Substitutions in an antibody Fv designed against a MaoC-like protein

A loop lysine, flanked by a phenylalanine and a histidine, stands out in the site this Fv was designed against on a bacterial MaoC-like domain-containing protein.

Target sequence: MQFSELKIGMKDSISKTITETDIILFAGITTDVNPAHINEEYAKTTMFKHRIAHGMLGAGLISAVLGTRLPGEGSIYLGQELKFLAPVYAEDTITATVEIIELIPEKNRVILKTICTNQNGIEVIAGKATLMKK

Starting Fv: VH: EVTLKESGPALVKPTQTLTLTCTFSGFLLNAYSDEVGWIRQPPGKALEWLANIDPSDDKDYNPSLKNRLTISKDTSKNQVVLTMTNMDPVDTATYYCARIVAFIILVWGQGTMVTVSS VL: DIQMTQSPSSLSASVGDRVTITCLASEDIDGNLAWYQQKPGKAPKLLIYAAEKLLSGVPSRFSGSGSGTDYTLTISSLQPEDFATYYCQQNFADPFTFGGGTKVEIK

Co-folded model of the target and the binder:
């Protein structure tokens, strides 16, 4: 998809059920072994009561939508603002949705609203991405 | 459609134990993000949170009432039970059960009025 | 415990008016605030979560805003069905606590 084909209001999404295996693999790959994600006895003592997925694991689904769907291949990821609004647990299904909210043709910039919602429609991640697309 | 319905006595005498049952449908209490909780509202007064229970039998109680409250569940029956000991006229309230998702009270039951008097 | 202070405790307004209700937390709750509507004799109903996120099916005339300790519920054009008591609630820290409520009466 070329920059000239992009329109404000265009949307795309992906959906994934987050598994305990995903959380363990993410911890291993990123070295983020905070006990809130991997130690259930520790997590029981927190306000979350159970292990939670890394916030950045859920945010990774936003990257997947941007890089593979909209704007898609050939995009350069320049910036991302994130706010983590609610915990994500194993077996939650997370839908990452992106929407073009601004185009800056003279700089080849695409600005997208980026959100993640869970299976009950609760927004767990909010944010905004800036990408370059030719 | 998610629904929750409270059942129990409408009248309780001082010092007696109140037992309330919440029967819910439209969801299973099996996701860590899901809890069932109890909230009460005295007539004309503010809402007060009482207790929550999750699928792993993890329980939270309002600290001001924790010595009087017990929450339990029977997931095979889609039921959550609240027990409150040593009832007093100040405990007169409408009692609600609710579905809580990711710490957000998403769905409320219609409530049951409990009057505590001689 | 985080105390939630609502103002006003009651208000009267006409259909079509813009109505604003405020909620103050005793400490920073980082947008972890919900708004509920309760009609007489009925259970509360969730309107807004995360300070500003409108629950699906709630009319767009309802909006929420705020950050830190200061939060606002706005009804942009009051309708007859909006007469109710409105409650805020923080879900940032245990125990989760409610505001005292704001009764909205239609003239």
């Amino acid at each position: 998809m070329q920059f000239s084909e992009l329109k404000i209001g265009m949307k795309d999404s992906i959906s994934k059920t987050i598994t305990e295996t995903d959380i363990i693999l993410f911890a291993g790959i990123t070295t983020d072994v905070n006990p809130a994600h991997i130690n259930e006895e520790y997590a029981k003592t927190t306000m979350f009561k159970h292990r939670i997925a890394h916030g950045m694991l859920g945010a990774g689904l936003i990257s997947a939508v941007l890089g593979t769907r909209l704007p898609g291949e050939g995009s350069i990821y320049l910036g991302q603002e994130l706010k983590f609004l609610a915990p994500v647990y194993a077996e939650d299904t997370i839908t990452a949705t992106v929407e073009i909210i601004e185009l800056i043709p003279e700089k080849n910039r695409v600005i997208l609203k980026t959100i993640c919602t869970n299976q009950n429609g609760i927004e767990v991640i909010a944010g905004k991405a800036t990408l370059m697309k030719k | 459609e998610v629904t929750l319905k409270e059942s129990g006595p409408a009248l309780v005498k001082p010092t007696q134990t109140l037992t309330l049952t919440c029967t819910f449908s439209g969801f299973l209490l099996n996701a860590y993000s899901d809890e069932v909780g109890w909230i009460r509202q005295p007539p004309g007064k503010a809402l007060e949170w009482l207790a929550n229970i999750d699928p792993s039998d993890d329980k939270d109680y309002n600290p001001s009432l924790k010595n009087r409250l017990t929450i339990s569940k029977d997931t095979s029956k889609n039921q959550v039970v609240l027990t409150m000991t040593n009832m007093d006229p100040v405990d007169t309230a409408t009692y609600y059960c609710a579905r809580i998702v990711a710490f957000i009270i998403l769905v409320w039951g219609q409530g049951t009025m409990v009057t505590v008097s001689s | 415990d985080i105390q939630m202070t609502q103002s006003p405790s009651s208000l009267s307004a006409s259909v079509g008016d813009r109505v604003t209700i405020t909620c103050l937390a005793s400490e920073d709750i980082d947008g972890n605030l919900a708004w509920y509507q309760q009609k007489p004799g009925k259970a509360p109903k969730l309107l807004i979560y995360a300070a500003e996120k409108l629950l699906s099916g709630v009319p767009s005339r309802f909006s929420g805003s705020g950050s830190g300790t200061d939060y606002t519920l706005t009804i942009s054009s009051l309708q007859p069905e909006d007469f109710a008591t409105y409650y805020c609630q923080q879900n940032f820290a245990d125990p989760f606590t409610f505001g005292g409520g704001t009764k909205v009466e239609i003239k």

Nothing was measured in a lab: structures and outcomes alike were computed. HC and LC mark the binder's heavy and light chains, unprefixed residues belong to the target, and numbering runs sequentially along each chain.

The first variant combined HC Tyr32Leu and HC Val101Phe. The tyrosine had rested against His50 and Tyr89, the valine against Asn120. Per the model, binding dropped sharply relative to the starting baseline. No reliable complex emerged, so neither substitution could be singled out.

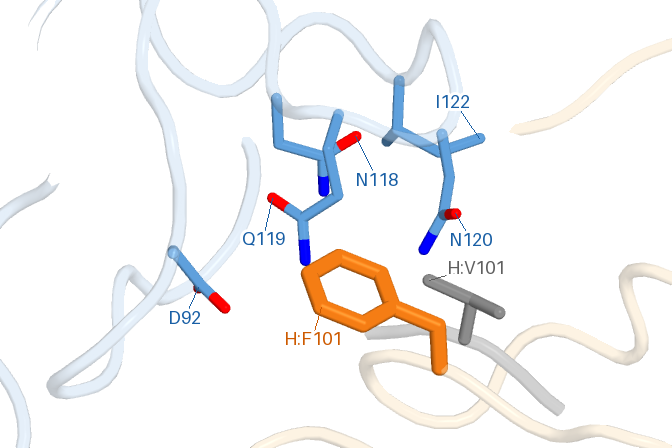
HC Val101Phe is shown with the old side chain in gray, the new one in orange, and target residues including Asn120 and Ile122 in blue. Dashes in these pictures mark polar contacts in a single prediction; the text follows the consensus of the predictions, so the two can differ.

HC Tyr32Ser changed only the residue lying against His50 and Tyr89. It greatly decreased the Fv's predicted affinity. The model could not place the binder with confidence, suggesting that the aromatic ring supplied packing that a small serine could not.

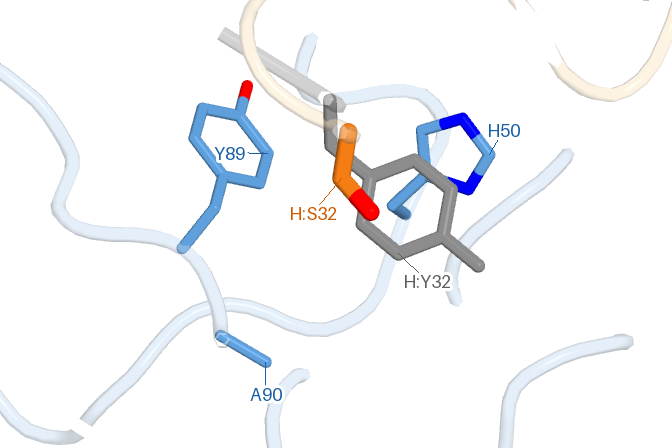
HC Tyr32Ser is shown with target His50, Tyr89 and Ala90.

HC Asp58Asn replaced an acid touching Lys49 with its neutral amide. We'd expect this variant to bind more strongly, and it became the baseline. The asparagine hydrogen-bonded to the Lys49 backbone, perhaps because an amide can donate a hydrogen bond where a carboxylate cannot. Elsewhere, HC Tyr32 reached Ala90, while LC Tyr49 lost its bond to the Gly121 backbone.

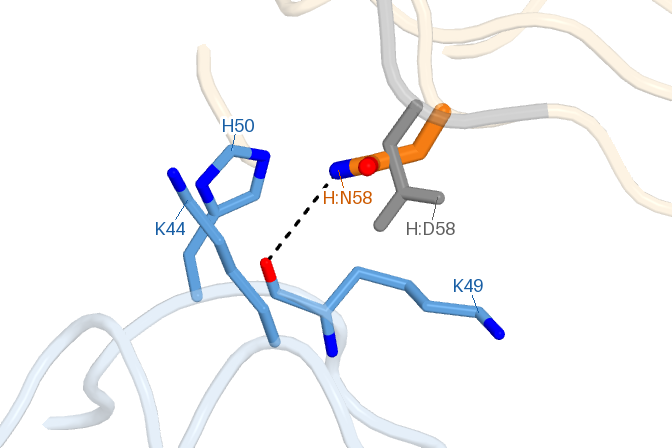
HC Asp58Asn is shown with target Lys44, Lys49 and His50.

HC Val101Tyr altered the CDR-H3 valine nestled against Asn120 and Ile122. Modelled binding fell far below the baseline. There was no dependable pose to inspect, but a large ring plausibly did not fit the valine's space.

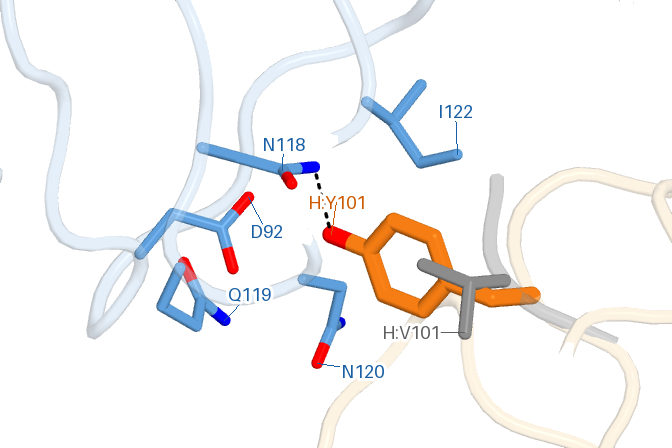
HC Val101Tyr is shown with target Asp92, Asn120 and Ile122.

HC Val101Ile came with LC Tyr49Leu. The valine had touched Asn120 and Ile122, while the framework tyrosine lay against Ile122 and Glu123 and hydrogen-bonded to the latter's backbone. Together they cut predicted affinity steeply, leaving the pose uncertain. The extra carbon, the missing tyrosine contacts, or both could have been responsible.

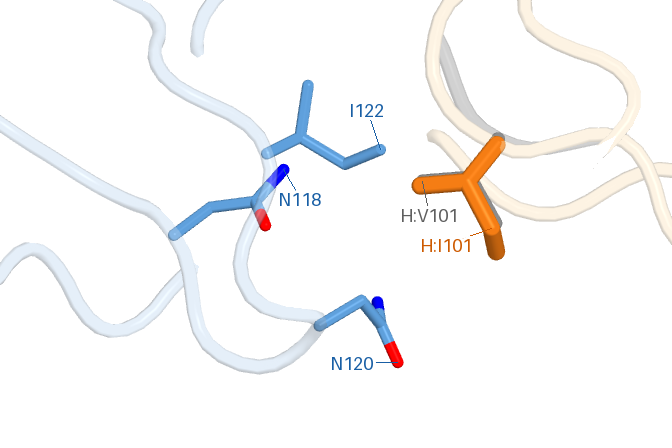
HC Val101Ile is shown with target Asn118, Asn120 and Ile122.

HC Arg99Lys was paired with HC Phe103Tyr. The arginine had only grazed Asn120, whereas the phenylalanine sat on Met47, Phe48 and Pro87. For this variant, we'd expect much weaker binding than the baseline's. No convincing arrangement was found. A hydroxyl may be costly on that nonpolar patch, though the pairing left this unproven.

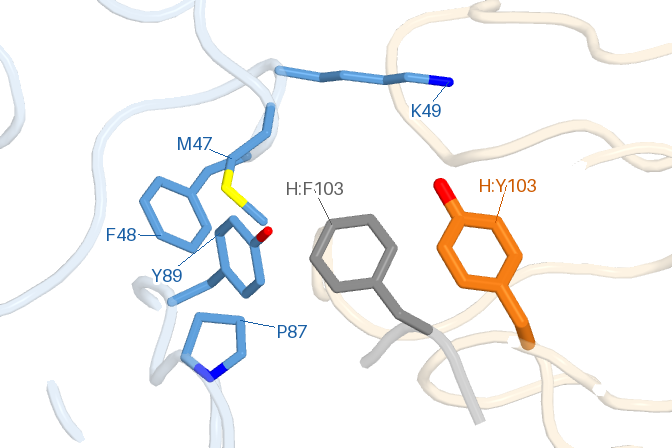
HC Phe103Tyr is shown with target Met47, Phe48 and Pro87.

HC Asn58Phe and HC Asp60Asn changed two CDR-H2 partners of Lys49, one bonded to its backbone and the other salt-bridged to its side chain. According to the model, binding stayed about level, and the baseline was kept. The phenylalanine spread across Lys44, Lys49 and His50, HC Asn60 hardly reached Lys49, and HC Tyr32 left Ala90. Broader packing may have offset the lost polar interactions.

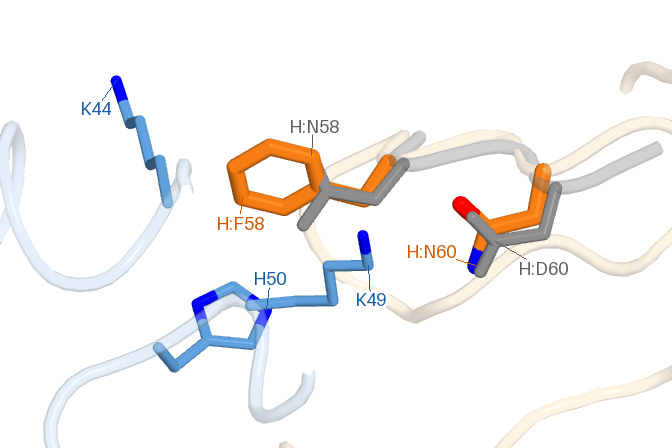
HC Asn58Phe and HC Asp60Asn are shown with target Lys44, Lys49 and His50.

HC Ser33Asn came with LC Lys53Val. The serine had touched Tyr89, and the lysine had contacted Leu85 and formed a salt bridge with Glu123. The pair increased predicted affinity, and both entered the baseline. HC Asn33 kept Tyr89 and added a hydrogen bond to Asn120. LC Val53 still touched Glu123 without the charge pair, and LC Ala50 picked up Leu85. The amide's longer reach may have helped, but neither substitution was tested alone.

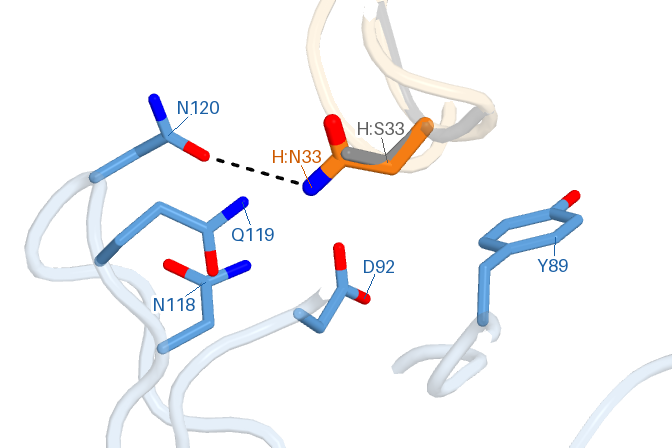
HC Ser33Asn is shown with target Tyr89, Asp92 and Asn120.

HC Val101Thr swapped a methyl for a hydroxyl beside Asn120 and Ile122. We'd expect binding far weaker than the baseline's. The threonine kept Ile122 and hydrogen-bonded to Asn120, as did HC Arg99, but HC Asn33 switched from Asn120 to Asp92. HC Tyr32 also lost Ala90, and HC Ala102 lost Pro87. Since threonine and valine are similar in size, the position probably needed nonpolar character as well as fit.

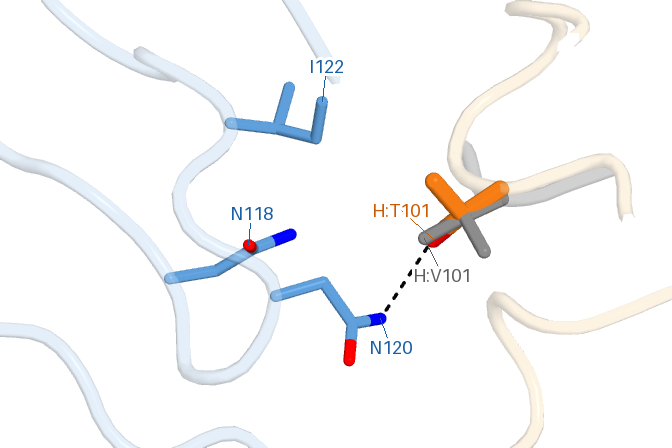
HC Val101Thr is shown with target Asn118, Asn120 and Ile122.

HC Tyr32His and HC Asn33Phe changed neighbors in CDR-H1. The tyrosine had covered His50, Tyr89 and Ala90, while the asparagine touched Tyr89 and bonded to Asn120. In the model, binding moved steeply downward, with no trustworthy pose. A smaller, more polar ring at the first position or bulk without hydrogen bonding at the second could explain it.

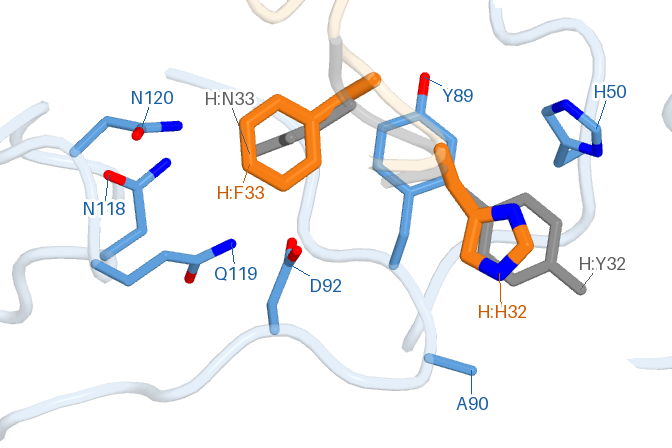
HC Tyr32His and HC Asn33Phe are shown with target His50, Tyr89, Ala90 and Asn120.

HC Arg99Lys, now alone, replaced the arginine that skimmed Asn120. It decreased predicted affinity. The lysine hydrogen-bonded to Asn120, HC Asn33 traded that partner for Asp92 and the Pro87 backbone, and HC Tyr32 lost Ala90. The new bond may have come at the price of unsettling CDR-H1.

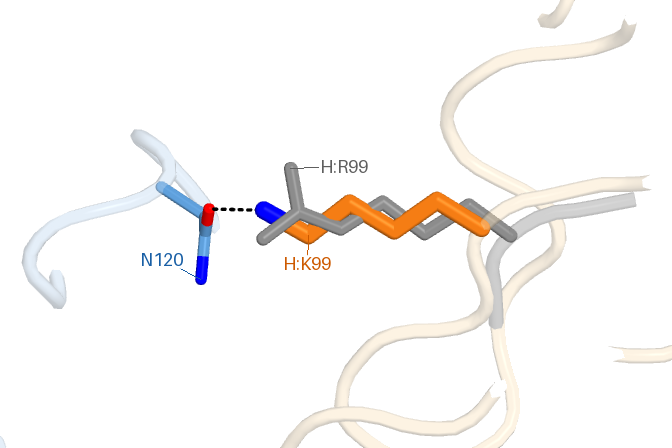
HC Arg99Lys is shown with target Asn120.

HC Phe103Leu replaced the ring resting on Met47, Phe48 and Pro87. For this variant we'd expect stronger binding, and it became the baseline. Leucine kept the same partners. HC Glu35 gained a salt bridge to Lys49 and HC Asn33 added a bond to Asp92, although HC Ser56 lost its bond to His50. The smaller hydrophobe probably covered the patch while letting nearby polar groups settle better.

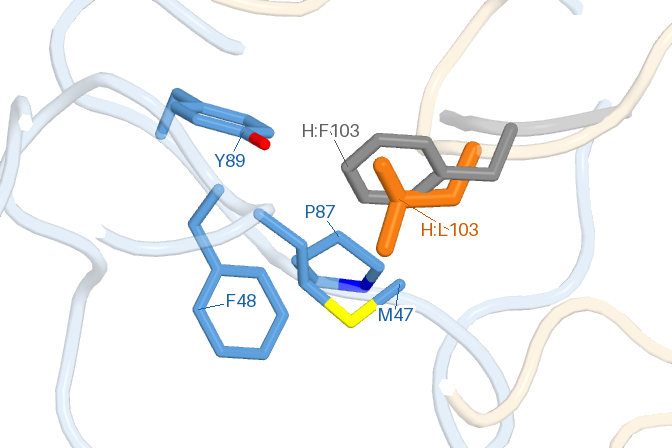
HC Phe103Leu is shown with target Met47, Phe48, Pro87 and Tyr89.

HC Glu35Asp shortened the acid paired with Lys49, and HC Val101His replaced the valine against Asn120 and Ile122. Computed binding sank well below the baseline. The aspartate had no stable target contact. The histidine hydrogen-bonded to Asn118 and Asn120, HC Arg99 replaced HC Asn33 as a partner of Asn120, and HC Asp54 left Lys49. Both the lost salt bridge and the polar ring may have contributed to the large drop.

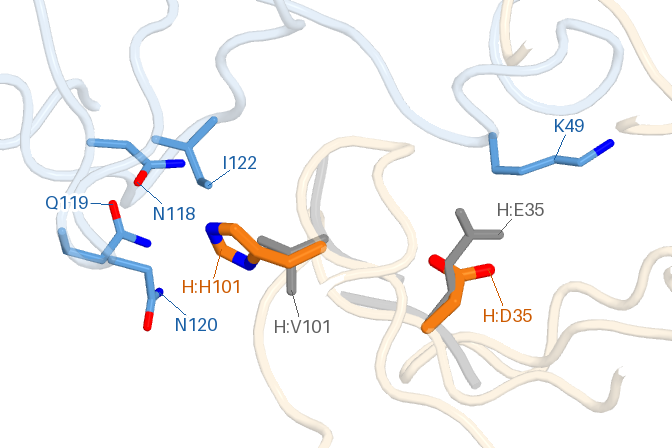
HC Glu35Asp and HC Val101His are shown with target Lys49, Asn118, Asn120 and Ile122.

HC Asn52Tyr enlarged a CDR-H2 residue that had no consistent contact with the target. It greatly reduced predicted affinity. The new ring reached Lys49, but HC Tyr32 left His50 and Tyr89 for Glu91, and HC Asn33 lost its bond to Asn120. The added bulk seemingly displaced CDR-H1.

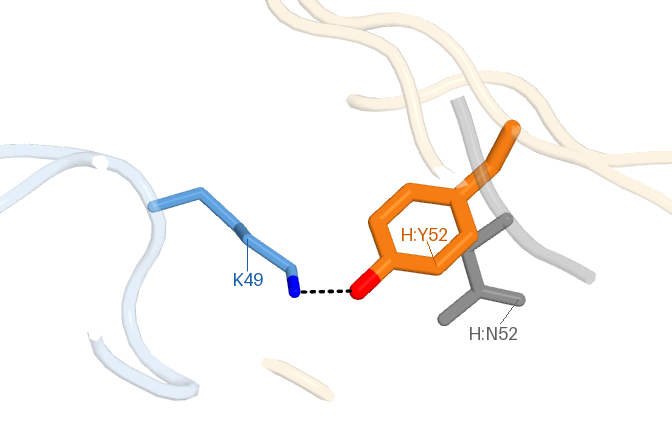
HC Asn52Tyr is shown with target Lys49.

The best design overall carried HC Ser33Asn, HC Asp58Asn, HC Phe103Leu and LC Lys53Val, and was predicted to bind far better than the start, with a confidently modelled interface.

Final Fv: VH: EVTLKESGPALVKPTQTLTLTCTFSGFLLNAYNDEVGWIRQPPGKALEWLANIDPSDNKDYNPSLKNRLTISKDTSKNQVVLTMTNMDPVDTATYYCARIVALIILVWGQGTMVTVSS VL: DIQMTQSPSSLSASVGDRVTITCLASEDIDGNLAWYQQKPGKAPKLLIYAAEVLLSGVPSRFSGSGSGTDYTLTISSLQPEDFATYYCQQNFADPFTFGGGTKVEIK

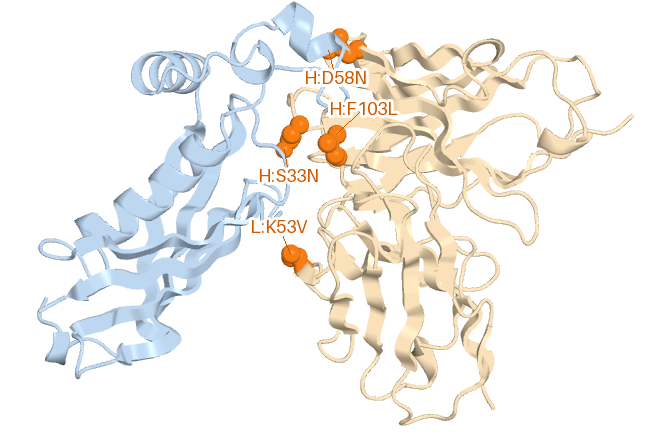
The final complex is shown with the target in pale blue, the binder in pale orange, and side chains that differ from the start as orange spheres.

For this mostly loop-built site, the predictions favored tyrosine at HC 32, lying across His50, Tyr89 and Ala90 and hydrogen-bonding to Glu20. In CDR-H3 they favored compact nonpolar side chains: valine at HC 101 against Asn120 and Ile122, and leucine at HC 103 on Met47, Phe48 and Pro87.

Around Lys49, the preferred design used HC Glu35 and HC Asp60 for the charge and HC Asn58 for the backbone, though phenylalanine at HC 58 with asparagine at HC 60 did about as well when tried. HC Asn33 linked Asp92 and Asn120, and LC Tyr49 held Ile122 and Glu123, where a salt bridge from LC 53 appeared dispensable.

The predictions argued against bulk or polarity at HC 101, a large ring at HC 52, lysine at HC 99, and shrinking HC Tyr32. An added hydrogen bond was not enough when the surrounding packing was lost.